Nanobody replacements against a NIPSNAP domain-containing protein

The target is a NIPSNAP domain-containing protein from Thalassotalea: MKIQKTIASVILVMLFSLIGHSQAAQQISTIDFIKINNPYSKETLYFYENNWQVLREKAMNKGFIDSFMLIKVPATPQAPFHLMLITTYRNNEQFESREKNFSQLMSGSTGPMLLNNVPPEQFRTMIFNKTSSVVVTSEK

The starting nanobody, numbered sequentially along its chain, is: EVQLQASGGGLVQAGGSLRLSCAASRSISSDNPRGWYRQAPGKQRELVASISGRGGTPYPDSVKGRFAISRDNAENTVYLQMNSLKPEDTAVYYCNTIDHNGRTFWGQGTQVTVSS

Folding the sequences together gives this model.
């Protein structure tokens, strides 16, 4: 009786490990590419740092996203954007829930924080956006 | 695909009233802020009212006390009530929303013309 229970317990733990390992989730990132319109770099950064970033910090605290990055890049004629806004979801389930989850965080908020009352369509241009799957990462 | 539909513009005499409507498609979250903007010929587009889940609706001095934004309880629709209209209010009126990514979505404009 004891040997059969021990073998069954070991098999169950091994199956759990195999099932969990084979179900490892693929991370998904969304990327928005932003051009800053002259002369509104202060208004653009203020908007993303005080709205986009604040919202992502709340999302991390709730476990709605894995990570985020706000990246400045030098613009060129071939790549005329100045910012990359990256939100990373730990798996497809988290990604598919993103609209519901962010809607929960936005409920009850006042309007966007704006510097000098300059609206987003004046201070920046959205060039394009991409949804991506992480192929390789250095994470453990 | 039309995501925001602004309507209710027209010709009105000074002192009159108009009510603008902005219906959003089901793909646009009702929790996103909504704004009304206007653009007169040769001028920059300016904010005239906004509404979010908490309220706190800023109005510029030029429309304060005369314009009121509201939201339909049942649907994805916001309104702009415009009272005591002046010739200076003549413009194309637009509605928008801003999502959690900071992306802006605009409706088609509706012309408001106020004759003296």
């Amino acid at each position: 009786m004891k040997i059969q229970k021990t073998i069954a317990s070991v098999i169950l733990v091994m199956l759990f490990s195999l099932i969990g390992h084979s179900q490892a989730a693929q991370q998904i990132s969304t990327i928005d590419f932003i051009k800053i319109n002259n002369p509104y770099s202060k208004e653009t950064l203020y908007f993303y740092e005080n709205n986009w970033q604040v919202l992502r910090e709340k999302a991390m605290n709730k476990g709605f996203i894995d990570s985020f990055m706000l990246i400045k890049v030098p613009a060129t004629p071939q790549a005329p954007f100045h910012l990359m806004l990256i939100t990373t979801y730990r798996n497809n389930e988290q990604f598919e829930s993103r609209e519901k989850n962010f809607s929960q965080l936005m409920s009850g908020s006042t309007g966007p924080m704006l510097l000098n009352n300059v609206p987003p369509e004046q201070f920046r241009t959205m060039i394009f956006n991409k949804t991506s799957s992480v192929v390789v990462t250095s994470e453990k | 695909e039309v995501q925001l539909q602004a309507s209710g513009g027209g010709l009105v005499q000074a002192g009159g009233s108009l009510r603008l409507s902005c219906a959003a498609s089901r793909s646009i979250s009702s929790d996103n802020p909504r704004g009304w903007y206007r653009q007169a010929p040769g001028k920059q587009r300016e904010l005239v009212a906004s509404i979010s889940g908490r309220g706190g609706t800023p109005y510029p001095d030029s429309v304060k006390g005369r314009f009121a934004i509201s939201r339909d309880n049942a649907e994805n629709t916001v309104y702009l009530q415009m009272n005591s209209l002046k010739p200076e209010d003549t413009a194309v009126y637009y509605c928008n929303t801003i999502d959690h990514n900071g992306r802006t979505f605009w409706g088609q404009g509706t012309q408001v013309t106020v004759s003296s």

All structures and binding outcomes here are predictions, with no measured affinities behind them.

How do G53Q in CDR2 and G102I in CDR3 affect the starting nanobody, our first reference?

Prediction: The design ranks lower. Originally, G53 grazes target S109 and the G102 backbone hydrogen-bonds to target R124. The altered binder cannot be placed reliably, so contacts cannot explain the decline.

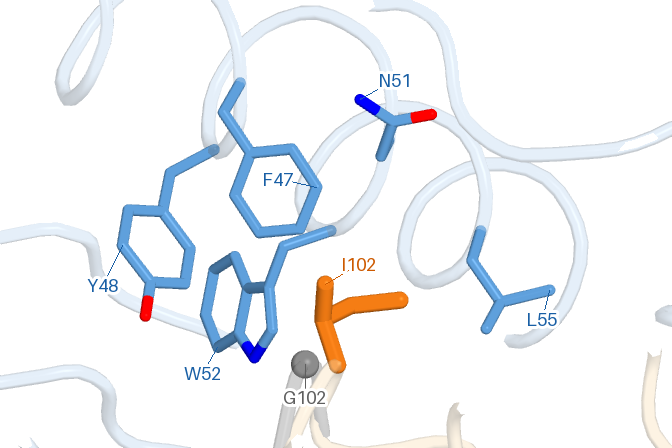
Binder G102I near target F47, Y48, N51 and W52, with the old residue gray, the new orange and the target blue. Dashes in these pictures mark polar contacts in a single prediction; a bond that most other predictions lack is treated as absent in the text.

What happens with N32Y in CDR1 and H100Y in CDR3?

Prediction: This design is predicted to bind better and becomes the reference. Where N32 only brushed target M106, Y32 rests against target S103 and M106. Y100 lacks histidine's hydrogen bond to target E99 here, but keeps its backbone bond to target R56 and its packing against E99 and F102. Larger rings may cover this helical surface better, though neither replacement is tested alone.

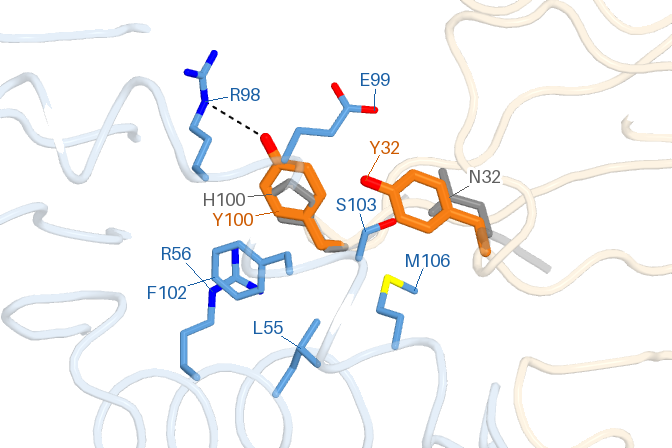
Binder H100Y and N32Y with target R56, E99, F102, S103 and M106.

How does the binder fare with S27M in CDR1 and G53L?

Prediction: Predicted binding is reduced. M27 gives up serine's faint contact with target E99. L53 leans on target S107, while binder R54 and T104 lose their packing against target S109 and P120, respectively. Both designs replacing G53 fall behind, hinting that glycine's size or flexibility suits this loop.

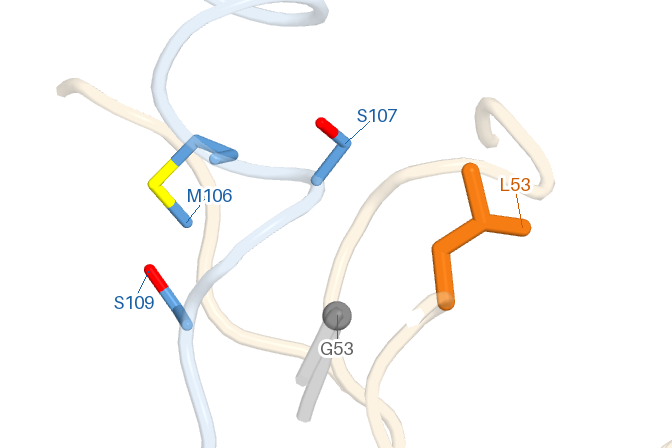
Binder G53L beside target M106, S107 and S109.

What follows from D31L in CDR1 and I98M in CDR3?

Prediction: The ranking is about the same, and the reference stays. L31 trades packing against target S107 for a light touch on M106. M98 keeps target F47 but exchanges P112 for P120. The pose shifts, and new contacts, including a hydrogen bond from binder S30 to target E99, may offset those lost by binder P33, Y37 and S52.

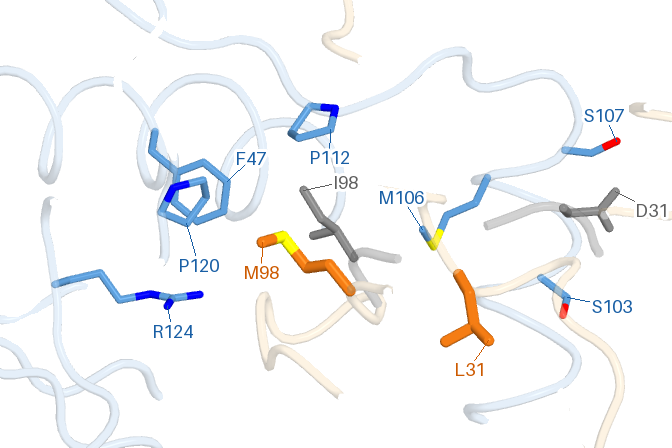
Binder I98M and D31L with target F47, M106, S107, P112 and P120.

Where does a design with Y32A and, in CDR3, D99E rank?

Prediction: It ranks far lower. In the reference, Y32 lies against target S103 and M106, and binder D99 just reaches M106. No reliable pose emerges afterward. Losing the aromatic ring is a plausible cost, but the longer acidic side chain could also contribute.

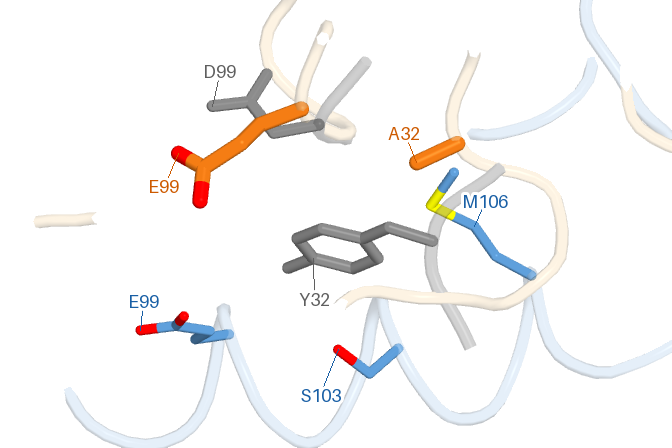
Binder Y32A and D99E near target E99, S103 and M106.

What if D31L is paired with G102M?

Prediction: The pair comes out ahead in the prediction and is carried forward. M102 keeps the backbone bond to target R124 and adds contacts with target F47, Y48, N51 and W52. L31 again only skims target M106, and the pose shifts. Flexible, nonpolar methionine plausibly suits this aromatic patch; since the earlier D31L design ranks level, M102 is the likelier contributor, though it is not isolated.

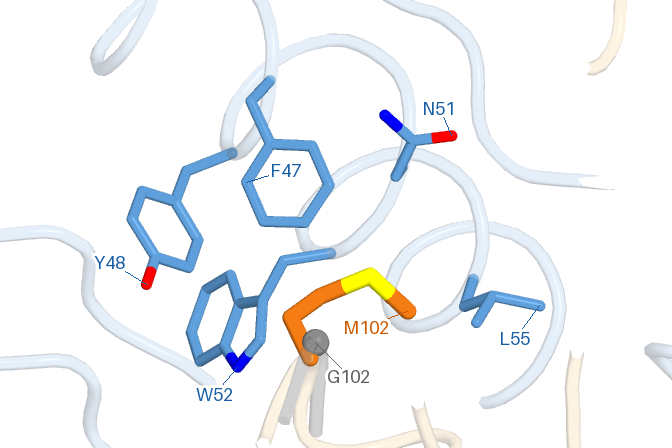
Binder G102M with target F47, Y48, N51, W52 and L55.

What do S29G and L31E do together in CDR1?

Prediction: Predicted binding is essentially unchanged, and neither is kept. G29 loses serine's hydrogen bond to target S103. E31 settles against target S103 and S107, whereas leucine hardly reached M106. As the pose shifts, binder Y32 and P33 find new partners, so gains and losses may cancel.

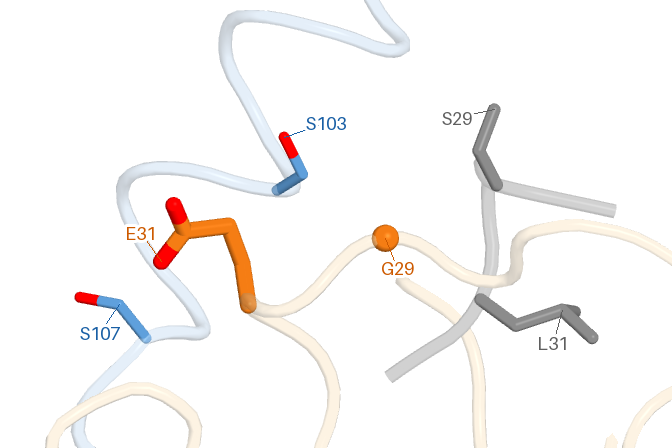
Binder L31E and S29G near target S103 and S107, with the old binder overlaid on the new pose.

How do S30I in CDR1 and T104V in CDR3 compare with the reference?

Prediction: The design is less likely to bind, by the model. I30 contacts target E99 and S103 but loses serine's hydrogen bond to E99. V104 meets target P120 in place of threonine's hydrogen bonds to target E121 and R124. Removing both hydroxyls may cost more than the new packing returns in this pose.

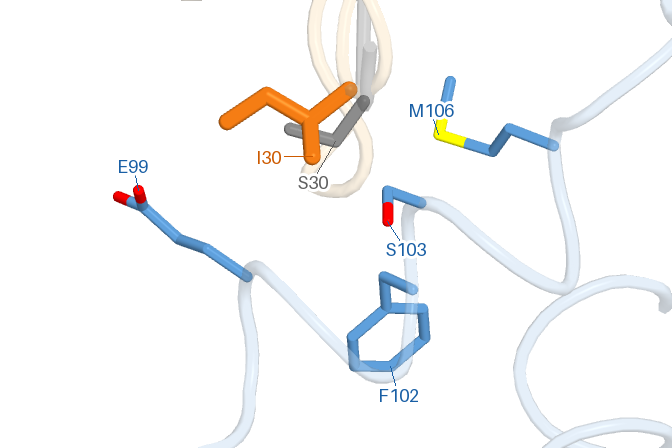
Binder S30I beside target E99, F102, S103 and M106.

What is the effect of restoring two starting residues with Y100H and M102G?

Prediction: The result is predicted to bind worse. H100 retains bonds to target R56 and E99, but lacks the hydrogen bond to target R98 that Y100 makes in the current reference. G102 keeps only the backbone bond to target R124, leaving the aromatic patch vacant. Either loss could matter.

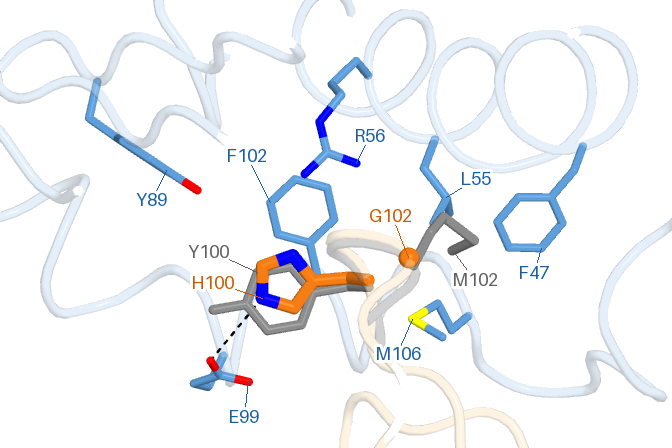
Binder Y100H and M102G with target F47, L55, R56, E99 and F102.

And if S30I accompanies M102S?

Prediction: This design ranks about level, leaving the reference in place. I30 still touches target S103 but forfeits the bond to target E99. S102 loses target N51 while retaining F47, Y48, W52 and the backbone bond to R124. Even a small side chain may therefore serve at this patch.

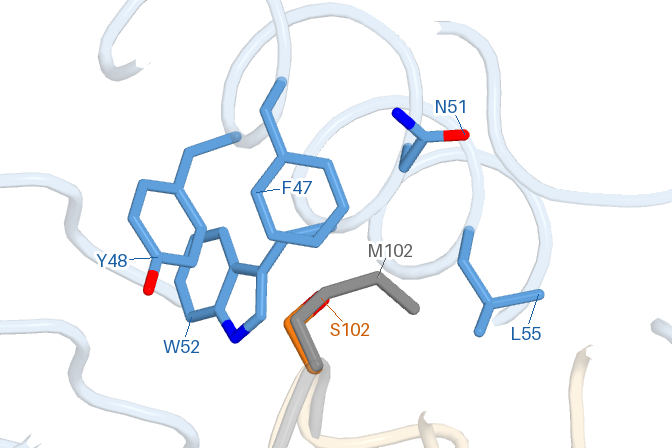
Binder M102S among target F47, Y48, N51, W52 and L55.

What comes of S30F together with S52T in CDR2?

Prediction: There is little change in predicted binding, so the reference stands. F30 loses serine's bond to target E99, but lies against E99 and S103 and bonds to the latter through its backbone. T52 exchanges contact with target L114 for a backbone hydrogen bond to T110. These look like even trades.

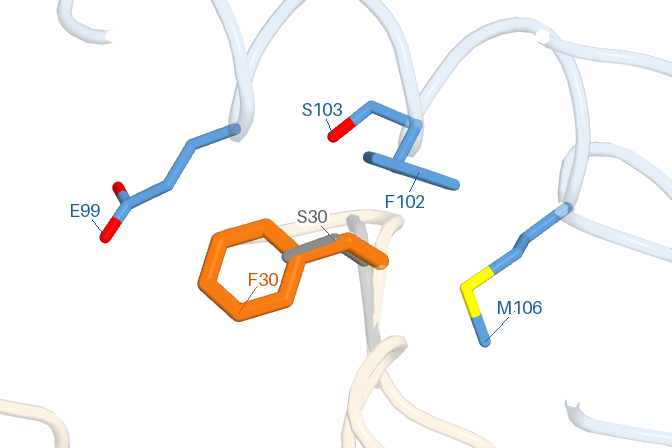
Binder S30F near target E99, F102, S103 and M106.

How does S52E fare alongside N101F in CDR3?

Prediction: Predicted binding is greatly reduced. E52 swaps target L114 for a backbone bond to T110, as threonine did. F101 touches target T30 but loses asparagine's hydrogen bond to target R56. Binder R103 also loses its salt bridge to target D32, and binder T104 its bond to target E121. The bulky ring may disrupt this polar network, although the added charge at 52 could share the blame.

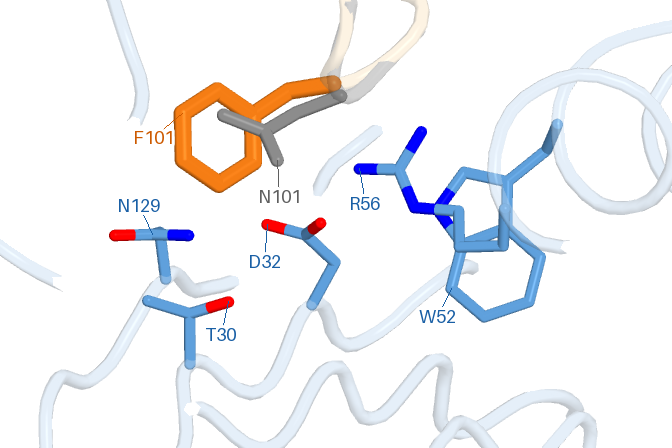
Binder N101F with target T30, D32, W52, R56 and N129.

What about R54F in CDR2 with M102I?

Prediction: The design comes out far behind in the prediction. F54 contacts target M113 as arginine did. I102 keeps the aromatic contacts and backbone bond but loses target N51, and binder G53 loses a backbone hydrogen bond with target P112. S102 also lacked N51 without an overall penalty, so that loss explains little. Isoleucine's branching or the altered CDR2 may be responsible.

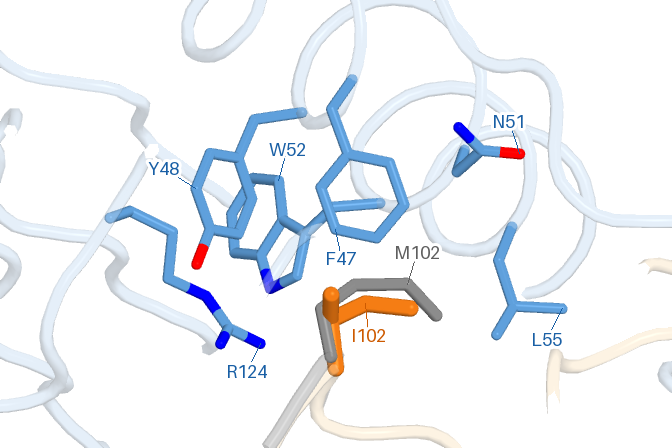
Binder M102I beside target F47, Y48, N51, W52 and R124.

Where do R34Y in CDR1 and I98A leave the binder?

Prediction: It ranks lower. Y34 keeps target P112 and adds P120, but an ordinary hydrogen bond replaces arginine's salt bridge to target E121. A98 loses isoleucine's contacts with target F47 and P120, probably because it is too short. Both lost charge pairing and lost nonpolar contact could contribute.

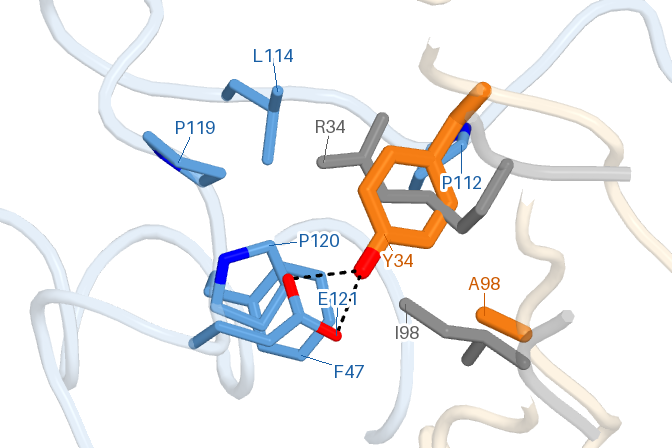
Binder R34Y and I98A with target F47, P112, P120 and E121.

What results from P58K in CDR2 combined with T104V?

Prediction: This design is predicted to bind far better and becomes the reference. P58 lay against target N117, whereas K58 merely grazes T110. V104 gives up threonine's bonds to target E121 and R124 and nestles against P120 and E121. The pose shifts, bringing binder L31 onto target S103 and S107 and letting binder Y32 hydrogen-bond to target E99. Because T104V ranks lower when paired with S30I, the gain may reflect this repositioning more than valine itself.

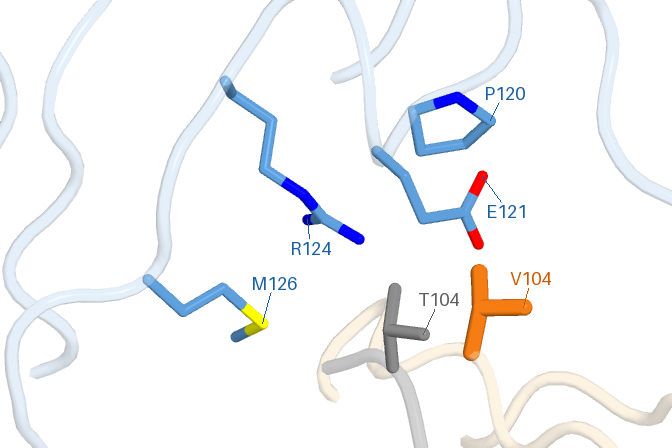
Binder T104V near target P120, E121, R124 and M126.

The best design overall ranks far higher than the start, has a confidently modelled interface, and carries D31L, N32Y, P58K, H100Y, G102M and T104V: EVQLQASGGGLVQAGGSLRLSCAASRSISSLYPRGWYRQAPGKQRELVASISGRGGTKYPDSVKGRFAISRDNAENTVYLQMNSLKPEDTAVYYCNTIDYNMRVFWGQGTQVTVSS

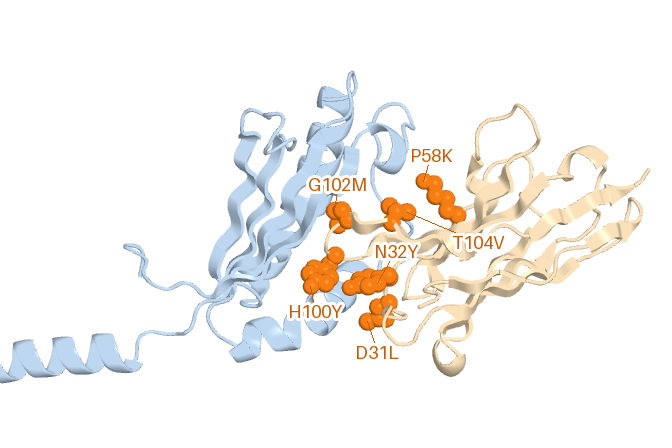
The final complex, with the target pale blue, the binder pale orange and side chains that differ from the start as orange spheres.

Against this target, the predictions favor a CDR3 that combines nonpolar packing with specific hydrogen bonds. Binder I98 reaches target F47 and P112, aromatic Y100 covers target R98, E99 and F102, and polar N101 bonds to target R56. At binder 102, an unbranched side chain suits target F47, Y48 and W52, with methionine retained and serine apparently tolerated. In CDR1, tyrosine at 32 is favored against the target helix bearing E99, S103 and M106, while binder residues 52 to 54 hydrogen-bond to the backbone of target S107.

Binder positions 29 to 31 appear more forgiving, and V104 is favored only in the company of K58. Since replacements come in pairs, the cautions are tentative: the predictions disfavor enlarging binder G53, trimming Y32 or I98 to alanine, putting aromatic rings in place of R34, R54 or N101, and placing isoleucine at 102.